# Substitutions in an antibody Fv against a Leptospira helix-turn-helix protein

The target, a DNA-binding helix-turn-helix protein from Leptospira: MDITALEKKLVHIIKEERIYLDEDIRLPDVSEELGISVHQLSFFLNNHLGMNFNNYINRFRVEEAKSMLINDPSRSVVSVGIAVGFNSNSSFYKAFLKETGMSPKQFRETQTKVIHFQSSPSPTTDVPSETKLSL

The starting Fv: VH: EVQLVQSGAEVKKPGESLKISCKGSGYTSRFYYIGWVRQMPGEGLEWLGIINHVSSRTKYSPSFQGQVTISVDKSINTAYLHWSSLKASDTAMYFCARRDIGRPEGGESTSWFDPWGQGTLVTVSS VL: EIQMTQSPSTLSASVGDRVTITCRASQSVNLFLAWYQQKPGKAPKLLIYKTSNLHSGVPSRFSASGSGTEFTLTISGLQPDDFATYYCQQSQDETYAFGQGTKVEIK

Here is the predicted structure of the unmutated complex.
């Protein structure tokens, strides 16, 4: 299995068809399109990309959400999360924080200030419940 | 224009098998779901199940058990609803409907059904 | 399983009236709710997607709102073409349950 060719094909399918927008997308749906087994795709994602399928898909969803937050500033954060394929506001916030280090609201505020002024103000952290207690 | 055309009306006896079809045309994307809906005479809409066109992954309504099978033939863009043994209580109108995965321009997550097939009337009587 | 309950089951109204149909979910469906119109002998037609967005070609007299477990469809200035049965449908999960329907009849 050519790892570089597989990754190129995977990124192409996901970005061109925008299948990350499907809140019900599953690993078999993607492996079938690639012509490989679920086990082969899972192995590739975990061993070569260091992430599971959900995290991989959420990375593309968050990138789309970043664009949408900036390009439509009157649109609610909840609506943006749903639009890019998240099933819940909680999962959207969690994925967004993981990928960007801040909440969607904070991200929009930071980007709006940067666009308008040459210097950025100190960002504030406004993170919905993110206490991690698991070991 | 995306269209769904269903197979014609059926008159069957209890215990017979039946397969009805839902053929799509005018597609701009190969990534979509087909759902099936039942409407018994004079009653509301009931969800039966959904199939992913690419993977054939299905999810059935909990309200019925393996009495019907949803399938696809990708080569002719056709989804099927299949009964191995019909019952009189299967008498109903059956609709198929399409859920797209993102639209080409400015697409967002879609979790609604448009378009719908015209319906297939299935009559099961002794 | 998420259950959807519509009220009223039947509604009598005159042309020009403002009518409101409610849909309640047994558990939160967030914003994953659609409204369909169905006329006798015809397939359902999408009216509203994602709680409040009008589908292309739907007249502006239709509006909808809600979130979580409570949703409404409003027709302002009822027209003869609007006498039909209306269904809500959740898409929070893959059971896609419908409400039982609301028939809007001429008074």
């Amino acid at each position: 299995m050519d790892i570089t060719a597989l990754e190129k094909k995977l990124v192409h399918i996901i970005k061109e068809e925008r299948i990350y927008l499907d809140e019900d997308i599953r690993l078999p749906d993607v492996s079938e399109e690639l012509g490989i087994s679920v086990h082969q795709l899972s192995f590739f994602l975990n061993n070569h990309l260091g992430m599971n399928f959900n995290n991989y898909i959420n990375r593309f969803r968050v990138e789309e959400a970043k664009s949408m937050l900036i390009n439509d500033p009157s649109r609610s954060v909840v609506s943006v999360g749903i639009a890019v394929g998240f099933n819940s506001n909680s999962s959207f916030y969690k994925a967004f924080l993981k990928e960007t280090g801040m909440s969607p609201k904070q991200f929009r505020e930071t980007q709006t200030k940067v666009i308008h002024f040459q210097s950025s103000p100190s960002p504030t952290t406004d993170v919905p419940s993110e206490t991690k207690l698991s070991l | 224009e995306v269209q769904l055309v269903q197979s014609g009306a059926e008159v069957k006896k209890p215990g017979e098998s039946l397969k009805i079809s839902c053929k799509g045309s005018g597609y701009t994307s190969r990534f979509y779901y087909i759902g099936w809906v039942r409407q018994m005479p004079g009653e509301g809409l009931e969800w039966l199940g959904i199939i992913n066109h690419v993977s054939s992954r299905t999810k059935y309504s909990p309200s019925f058990q393996g009495q019907v099978t949803i399938s696809v033939d990708k080569s002719i863009n056709t989804a099927y609803l299949h009964w191995s043994s019909l019952k009189a209580s299967d008498t109903a109108m059956y609709f198929c409907a399409r859920r797209d995965i993102g639209r080409p321009e400015g697409g967002e997550s879609t979790s609604w059904f448009d378009p719908w097939g015209q319906g297939t009337l299935v009559t099961v009587s002794s | 399983e998420i259950q959807m309950t519509q009220s009223p089951s039947t509604l009598s109204a005159s042309v020009g009236d403002r009518v409101t149909i409610t849909c309640r979910a047994s558990q939160s469906v967030n914003l994953f709710l659609a409204w369909y119109q169905q006329k006798p002998g015809k397939a359902p037609k999408l009216l509203i997607y994602k709680t409040s967005n009008l589908h292309s070609g739907v007249p502006s007299r239709f509006s909808a709102s809600g979130s979580g477990t409570e949703f409404t469809l409003t027709i302002s200035g009822l027209q003869p073409d609007d006498f039909a049965t209306y269904y809500c449908q959740q898409s929070q999960d893959e059971t896609y349950a419908f409400g039982q329907g609301t028939k809007v009849e001429i008074k």

Binder residues carry H: for the heavy chain or L: for the light chain, and target residues have no prefix. Numbering is sequential along each chain, not by an antibody scheme. All structures and binding changes here are computed predictions, not observations.

The site has an acidic face, where Glu17, Asp22, Glu23, Asp24, Asp29, Glu32 and Glu33 lie alongside the nonpolar Ile13 and Ile19. The heavy chain covers most of it. A second patch, including Arg75, Ile82, Ala83 and Asn87, meets CDR-L1 and part of CDR-H3. Each round modifies the parent, meaning the best design so far.

## Round 1: glutamine in place of H:Asn52

Note on glutamine in place of H:Asn52: predicted binding goes up. The CDR-H2 asparagine only grazes Asp29, while glutamine, one methylene longer, settles against it. Hydrogen bonds also appear from the H:Arg30 backbone to Glu17 and from H:Tyr33 to the Asp24 backbone, although L:Glu94 loses its salt bridge with Arg26. The added reach probably helps seat the heavy chain. H:Gln52 is carried forward.

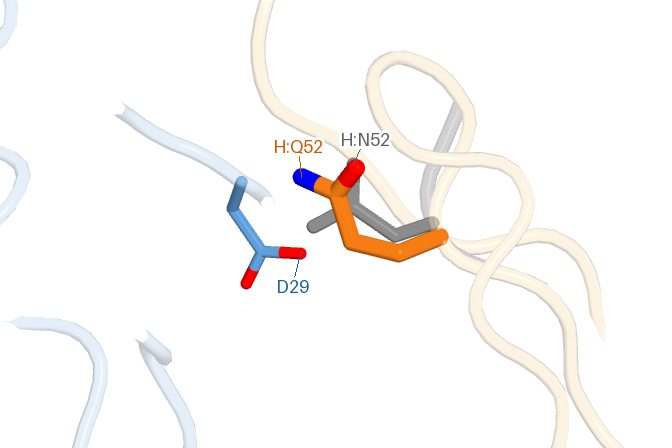
Glutamine in place of H:Asn52 beside Asp29, with the old side chain gray, the new one orange and the target residue blue. These views use one predicted model apiece and draw its polar contacts as dashes; only those that persist from model to model count as bonds in the text.

## Round 2: lysine in place of H:Arg103

The binder bearing lysine in place of H:Arg103 is predicted to perform like the parent. This CDR-H3 arginine shares a backbone-to-backbone hydrogen bond with Glu17. Lysine keeps the charge but finds no lasting contact, and H:Ser109 comes away from Leu21. These contacts seem to contribute little. The parent is unchanged.

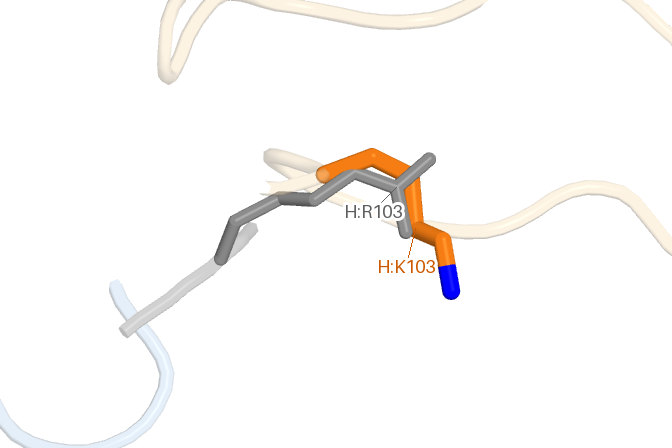
Lysine in place of H:Arg103, with the old binder overlaid on the new pose and no target residue near enough to draw.

## Round 3: arginine in place of H:Phe31

Re: arginine in place of H:Phe31, the binder is predicted to hold the target far more loosely. In CDR-H1, the phenylalanine rests against Ile13, Glu17, Ile19, Asp29 and Glu33. The arginine variant yields no reliable pose, so its contacts cannot be read. Despite the nearby acids, a charged group is probably a poor match for the isoleucines. Phenylalanine stays.

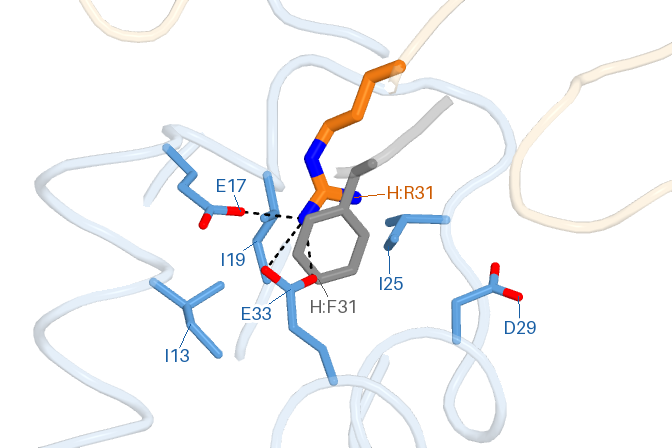
Arginine in place of H:Phe31, shown with Ile13, Glu17, Ile19, Ile25, Asp29 and Glu33.

## Round 4: isoleucine in place of H:Tyr33

What is modeled here is isoleucine in place of H:Tyr33, and it appears to impair binding severely. The CDR-H1 tyrosine lies against Asp22 and hydrogen-bonds to both Asp22 and the Asp24 backbone. Isoleucine, shorter and without a hydroxyl, merely brushes Asp24.

Elsewhere, H:Arg30 gains salt bridges with Glu16 and Glu17, H:Arg103 meets Leu21 as H:Ser109 leaves it, and the H:Gly107 backbone loses its bond to Arg18. The gains apparently cannot replace the tyrosine's ring and hydrogen bonds, and the substitution is dropped.

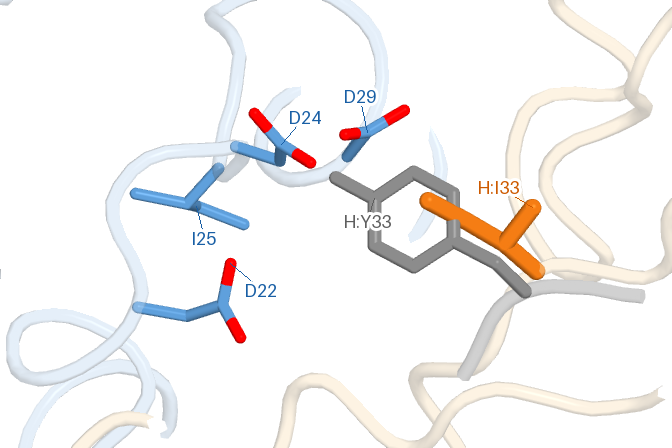
Isoleucine in place of H:Tyr33, shown with Asp22, Asp24, Ile25 and Asp29.

## Round 5: lysine in place of H:Phe31

Note on lysine in place of H:Phe31: predicted binding falls steeply. As with arginine, the complex cannot be placed with confidence. The likely cause is again a flexible, charged side chain where a ring had covered Ile13 and Ile19. The parent stands.

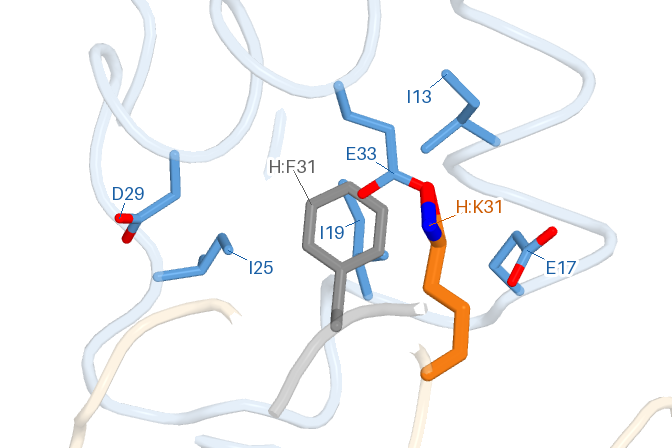
Lysine in place of H:Phe31, shown with Ile13, Glu17, Ile19, Ile25, Asp29 and Glu33.

## Round 6: tryptophan in place of L:Phe32

The binder bearing tryptophan in place of L:Phe32 is predicted to underperform the parent. This CDR-L1 phenylalanine sits against Ile82 and Asn87. Tryptophan keeps Ile82 but trades Asn87 for Glu23, while the backbones of H:Arg30 and H:Gly107 lose their hydrogen bonds to Glu17 and Arg18, respectively. The larger ring may shift how the whole Fv sits. It is not kept.

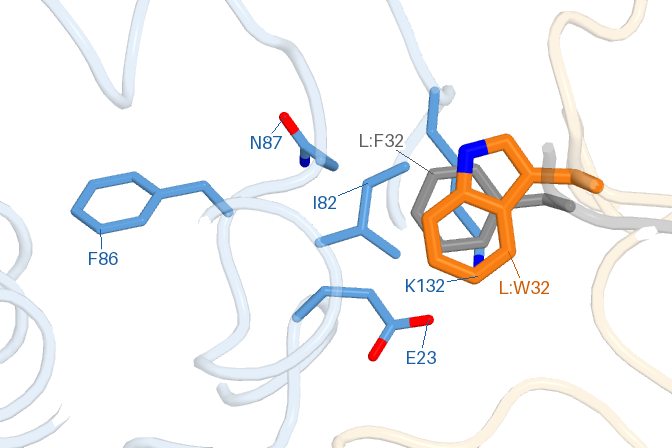
Tryptophan in place of L:Phe32, shown with Glu23, Ile82, Phe86, Asn87 and Lys132.

## Round 7: proline in place of H:Val54

Re: proline in place of H:Val54, the binder is predicted to hold the target more tightly. Both side chains lie against Glu32 and Glu33, so the local contacts do not explain the gain. The difference shows at H:Arg30, which forms salt bridges with Glu16 and Glu17 and leans on Glu33. Proline restricts the backbone and may hold CDR-H2 in a shape that suits neighboring CDR-H1. H:Pro54 joins H:Gln52 in the parent.

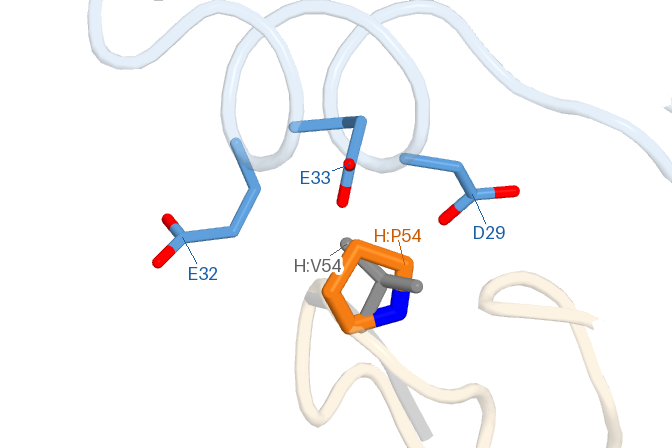
Proline in place of H:Val54, shown with Asp29, Glu32 and Glu33.

## Round 8: isoleucine in place of L:Leu31

What is modeled in this case is isoleucine in place of L:Leu31, and it appears to impair binding. Either isomer contacts Ile82 from CDR-L1. With isoleucine, however, H:Glu108 parts from Ala83, L:Glu94 parts from Asp24, and L:Tyr96 loses its hydrogen bond to Asp24. Branching closer to the backbone may alter the fit enough to disturb other loops. Leucine is retained.

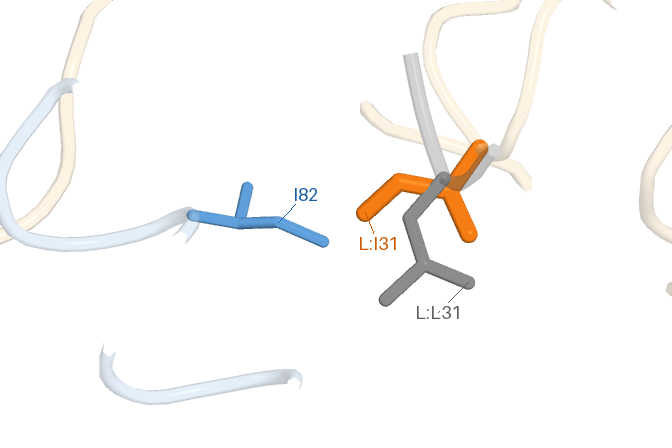
Isoleucine in place of L:Leu31, shown with Ile82.

## Round 9: serine in place of L:Leu31

Note on serine in place of L:Leu31: computed binding drops sharply. Small, polar serine hardly reaches Ile82, and H:Ser109 loses its hydrogen bond to Glu23. Read alongside the milder loss with isoleucine, this suggests that nonpolar bulk against Ile82 matters most, and its exact shape next. The parent keeps leucine.

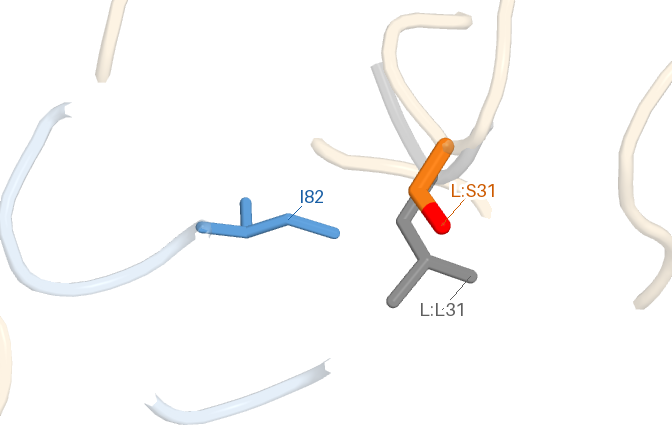
Serine in place of L:Leu31, shown with Ile82.

## Round 10: glycine in place of H:Arg57

The binder bearing glycine in place of H:Arg57 is predicted to fall far short of the parent. The CDR-H2 arginine forms a salt bridge with Asp29, hydrogen-bonds to the Asp24 backbone and lies along Arg26 and Asp29. Glycine removes a positive charge close to Arg26, but makes no stable contact itself.

H:Tyr33 also lets go of Asp22, and the H:Phe31 backbone loses its bond to Glu17. New contacts from H:Pro54 and H:Ser55 to Asp29, and from H:Ile101 to Ile25, do not compensate. The arginine's interactions seem to outweigh any repulsion, and it stays.

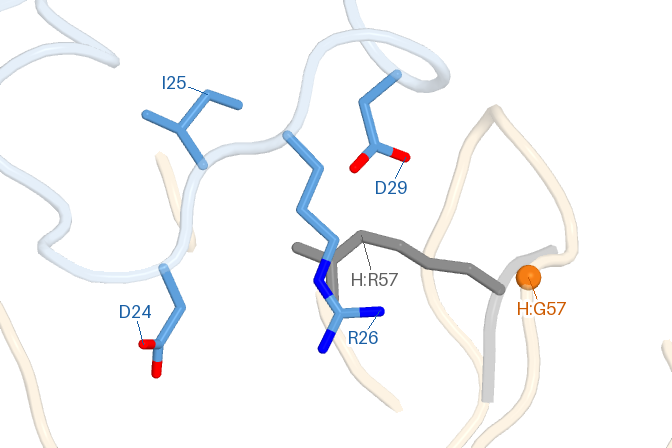
Glycine in place of H:Arg57, shown with Asp24, Ile25, Arg26 and Asp29.

## Round 11: histidine in place of H:Phe31

Re: histidine in place of H:Phe31, the binder is expected to bind much more loosely. In the current parent, phenylalanine touches Ile13, Ile19, Ile25, Asp29 and Glu33. Histidine preserves the backbone hydrogen bond to Glu17 and adds a hydrogen bond to Glu33, but packs only against Ile19. L:Glu94 also slips off Asp24. A smaller, polar ring apparently covers too little of the nonpolar patch. The parent is unchanged.

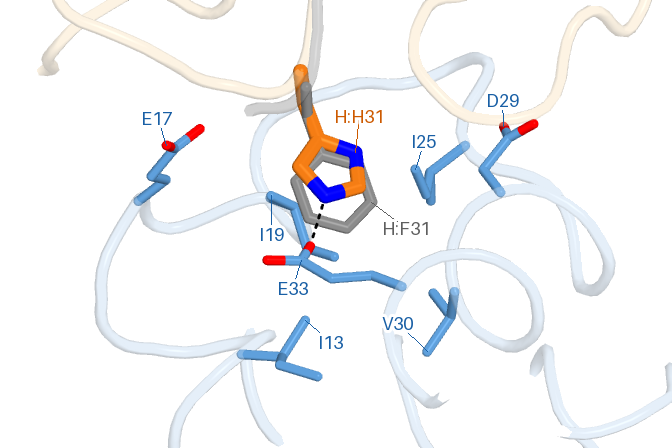
Histidine in place of H:Phe31, shown with Ile13, Glu17, Ile19, Ile25, Asp29, Val30 and Glu33.

## Round 12: methionine in place of H:Phe31

What is modeled here is methionine in place of H:Phe31, and it appears to weaken binding greatly. Methionine reaches Ile19, Asp29 and Glu33 but misses Ile13 and Ile25, and the backbone bond to Glu17 disappears. H:Ser55 leaves Pro28, while H:Ser109 and H:Ser111 lose hydrogen bonds to Glu23. Hydrophobicity alone seems insufficient without the broad, flat ring. Methionine is set aside.

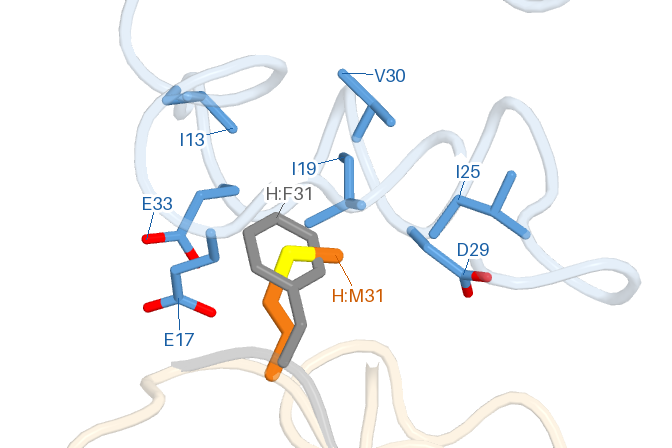
Methionine in place of H:Phe31, shown with Ile13, Glu17, Ile19, Ile25, Asp29, Val30 and Glu33.

## Round 13: glycine in place of H:Trp112

Note on glycine in place of H:Trp112: predicted binding goes up. Neither residue makes lasting contact with the target from this CDR-H3 position, and H:Ser109 actually loses hydrogen bonds to Glu23 and the backbones of Leu21 and Ala83. The contacts do not explain the result. One possibility is that removing the bulky ring relaxes the loop. H:Gly112 enters the parent.

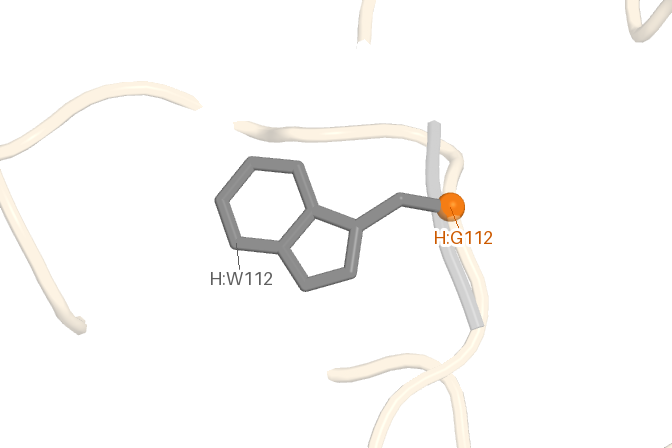
Glycine in place of H:Trp112, with no target residue near enough to draw.

## Round 14: valine in place of H:Arg103

The binder bearing valine in place of H:Arg103 is predicted to perform about as well as the parent. Arginine rests on Glu17, whereas valine just skims Arg18, and L:Lys50 loses its hydrogen bond to the Ile82 backbone. With lysine also making little difference, neither charge nor length seems important here. Arginine remains.

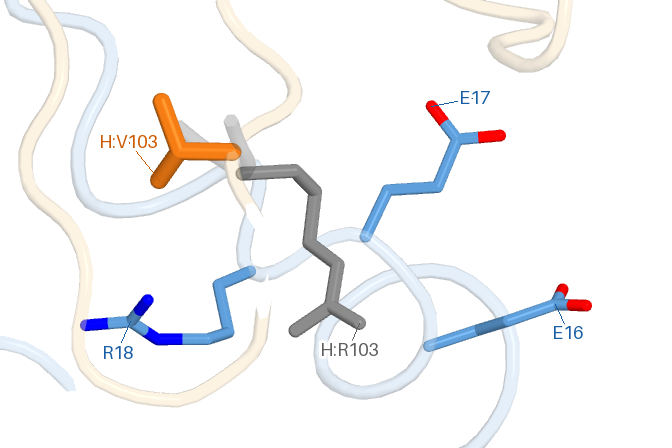
Valine in place of H:Arg103, shown with Glu16, Glu17 and Arg18.

## The design with H:Gln52, H:Pro54 and H:Gly112

The best design overall: VH: EVQLVQSGAEVKKPGESLKISCKGSGYTSRFYYIGWVRQMPGEGLEWLGIIQHPSSRTKYSPSFQGQVTISVDKSINTAYLHWSSLKASDTAMYFCARRDIGRPEGGESTSGFDPWGQGTLVTVSS VL: EIQMTQSPSTLSASVGDRVTITCRASQSVNLFLAWYQQKPGKAPKLLIYKTSNLHSGVPSRFSASGSGTEFTLTISGLQPDDFATYYCQQSQDETYAFGQGTKVEIK

It carries glutamine in place of H:Asn52, proline in place of H:Val54 and glycine in place of H:Trp112. It is predicted to bind far better than the starting Fv, and its interface is modeled with confidence.

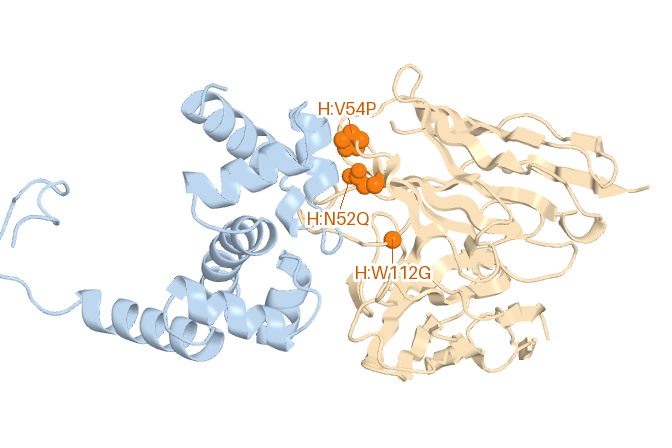
The whole final complex, with the target pale blue, the binder pale orange and the side chains that differ from the start as orange spheres.

## What the predictions favor for this target

The predictions favor closely fitted nonpolar side chains on the target's isoleucines. H:Phe31, over Ile13 and Ile19, does far better than arginine, lysine, histidine or methionine. At Ile82, L:Leu31 and L:Phe32 are preferred: changing the leucine's branching, shrinking it to serine or enlarging the ring each costs predicted binding.

On the acidic face, they favor side chains that reach far enough and offer hydrogen bonds or positive charge. H:Tyr33 engages Asp22 and Asp24, while H:Arg57 and H:Gln52 meet Asp29. H:Arg30 and H:Arg99 supply further salt bridges, though neither is tested by substitution.

Loop conformation may matter too, since H:Pro54 and H:Gly112 improve predicted binding without new contacts of their own, whereas H:Arg103 tolerates lysine or valine with no gain. The changes to avoid are putting a charge at H:Phe31 merely because acids lie nearby, and stripping away the long polar side chains of H:Tyr33 or H:Arg57.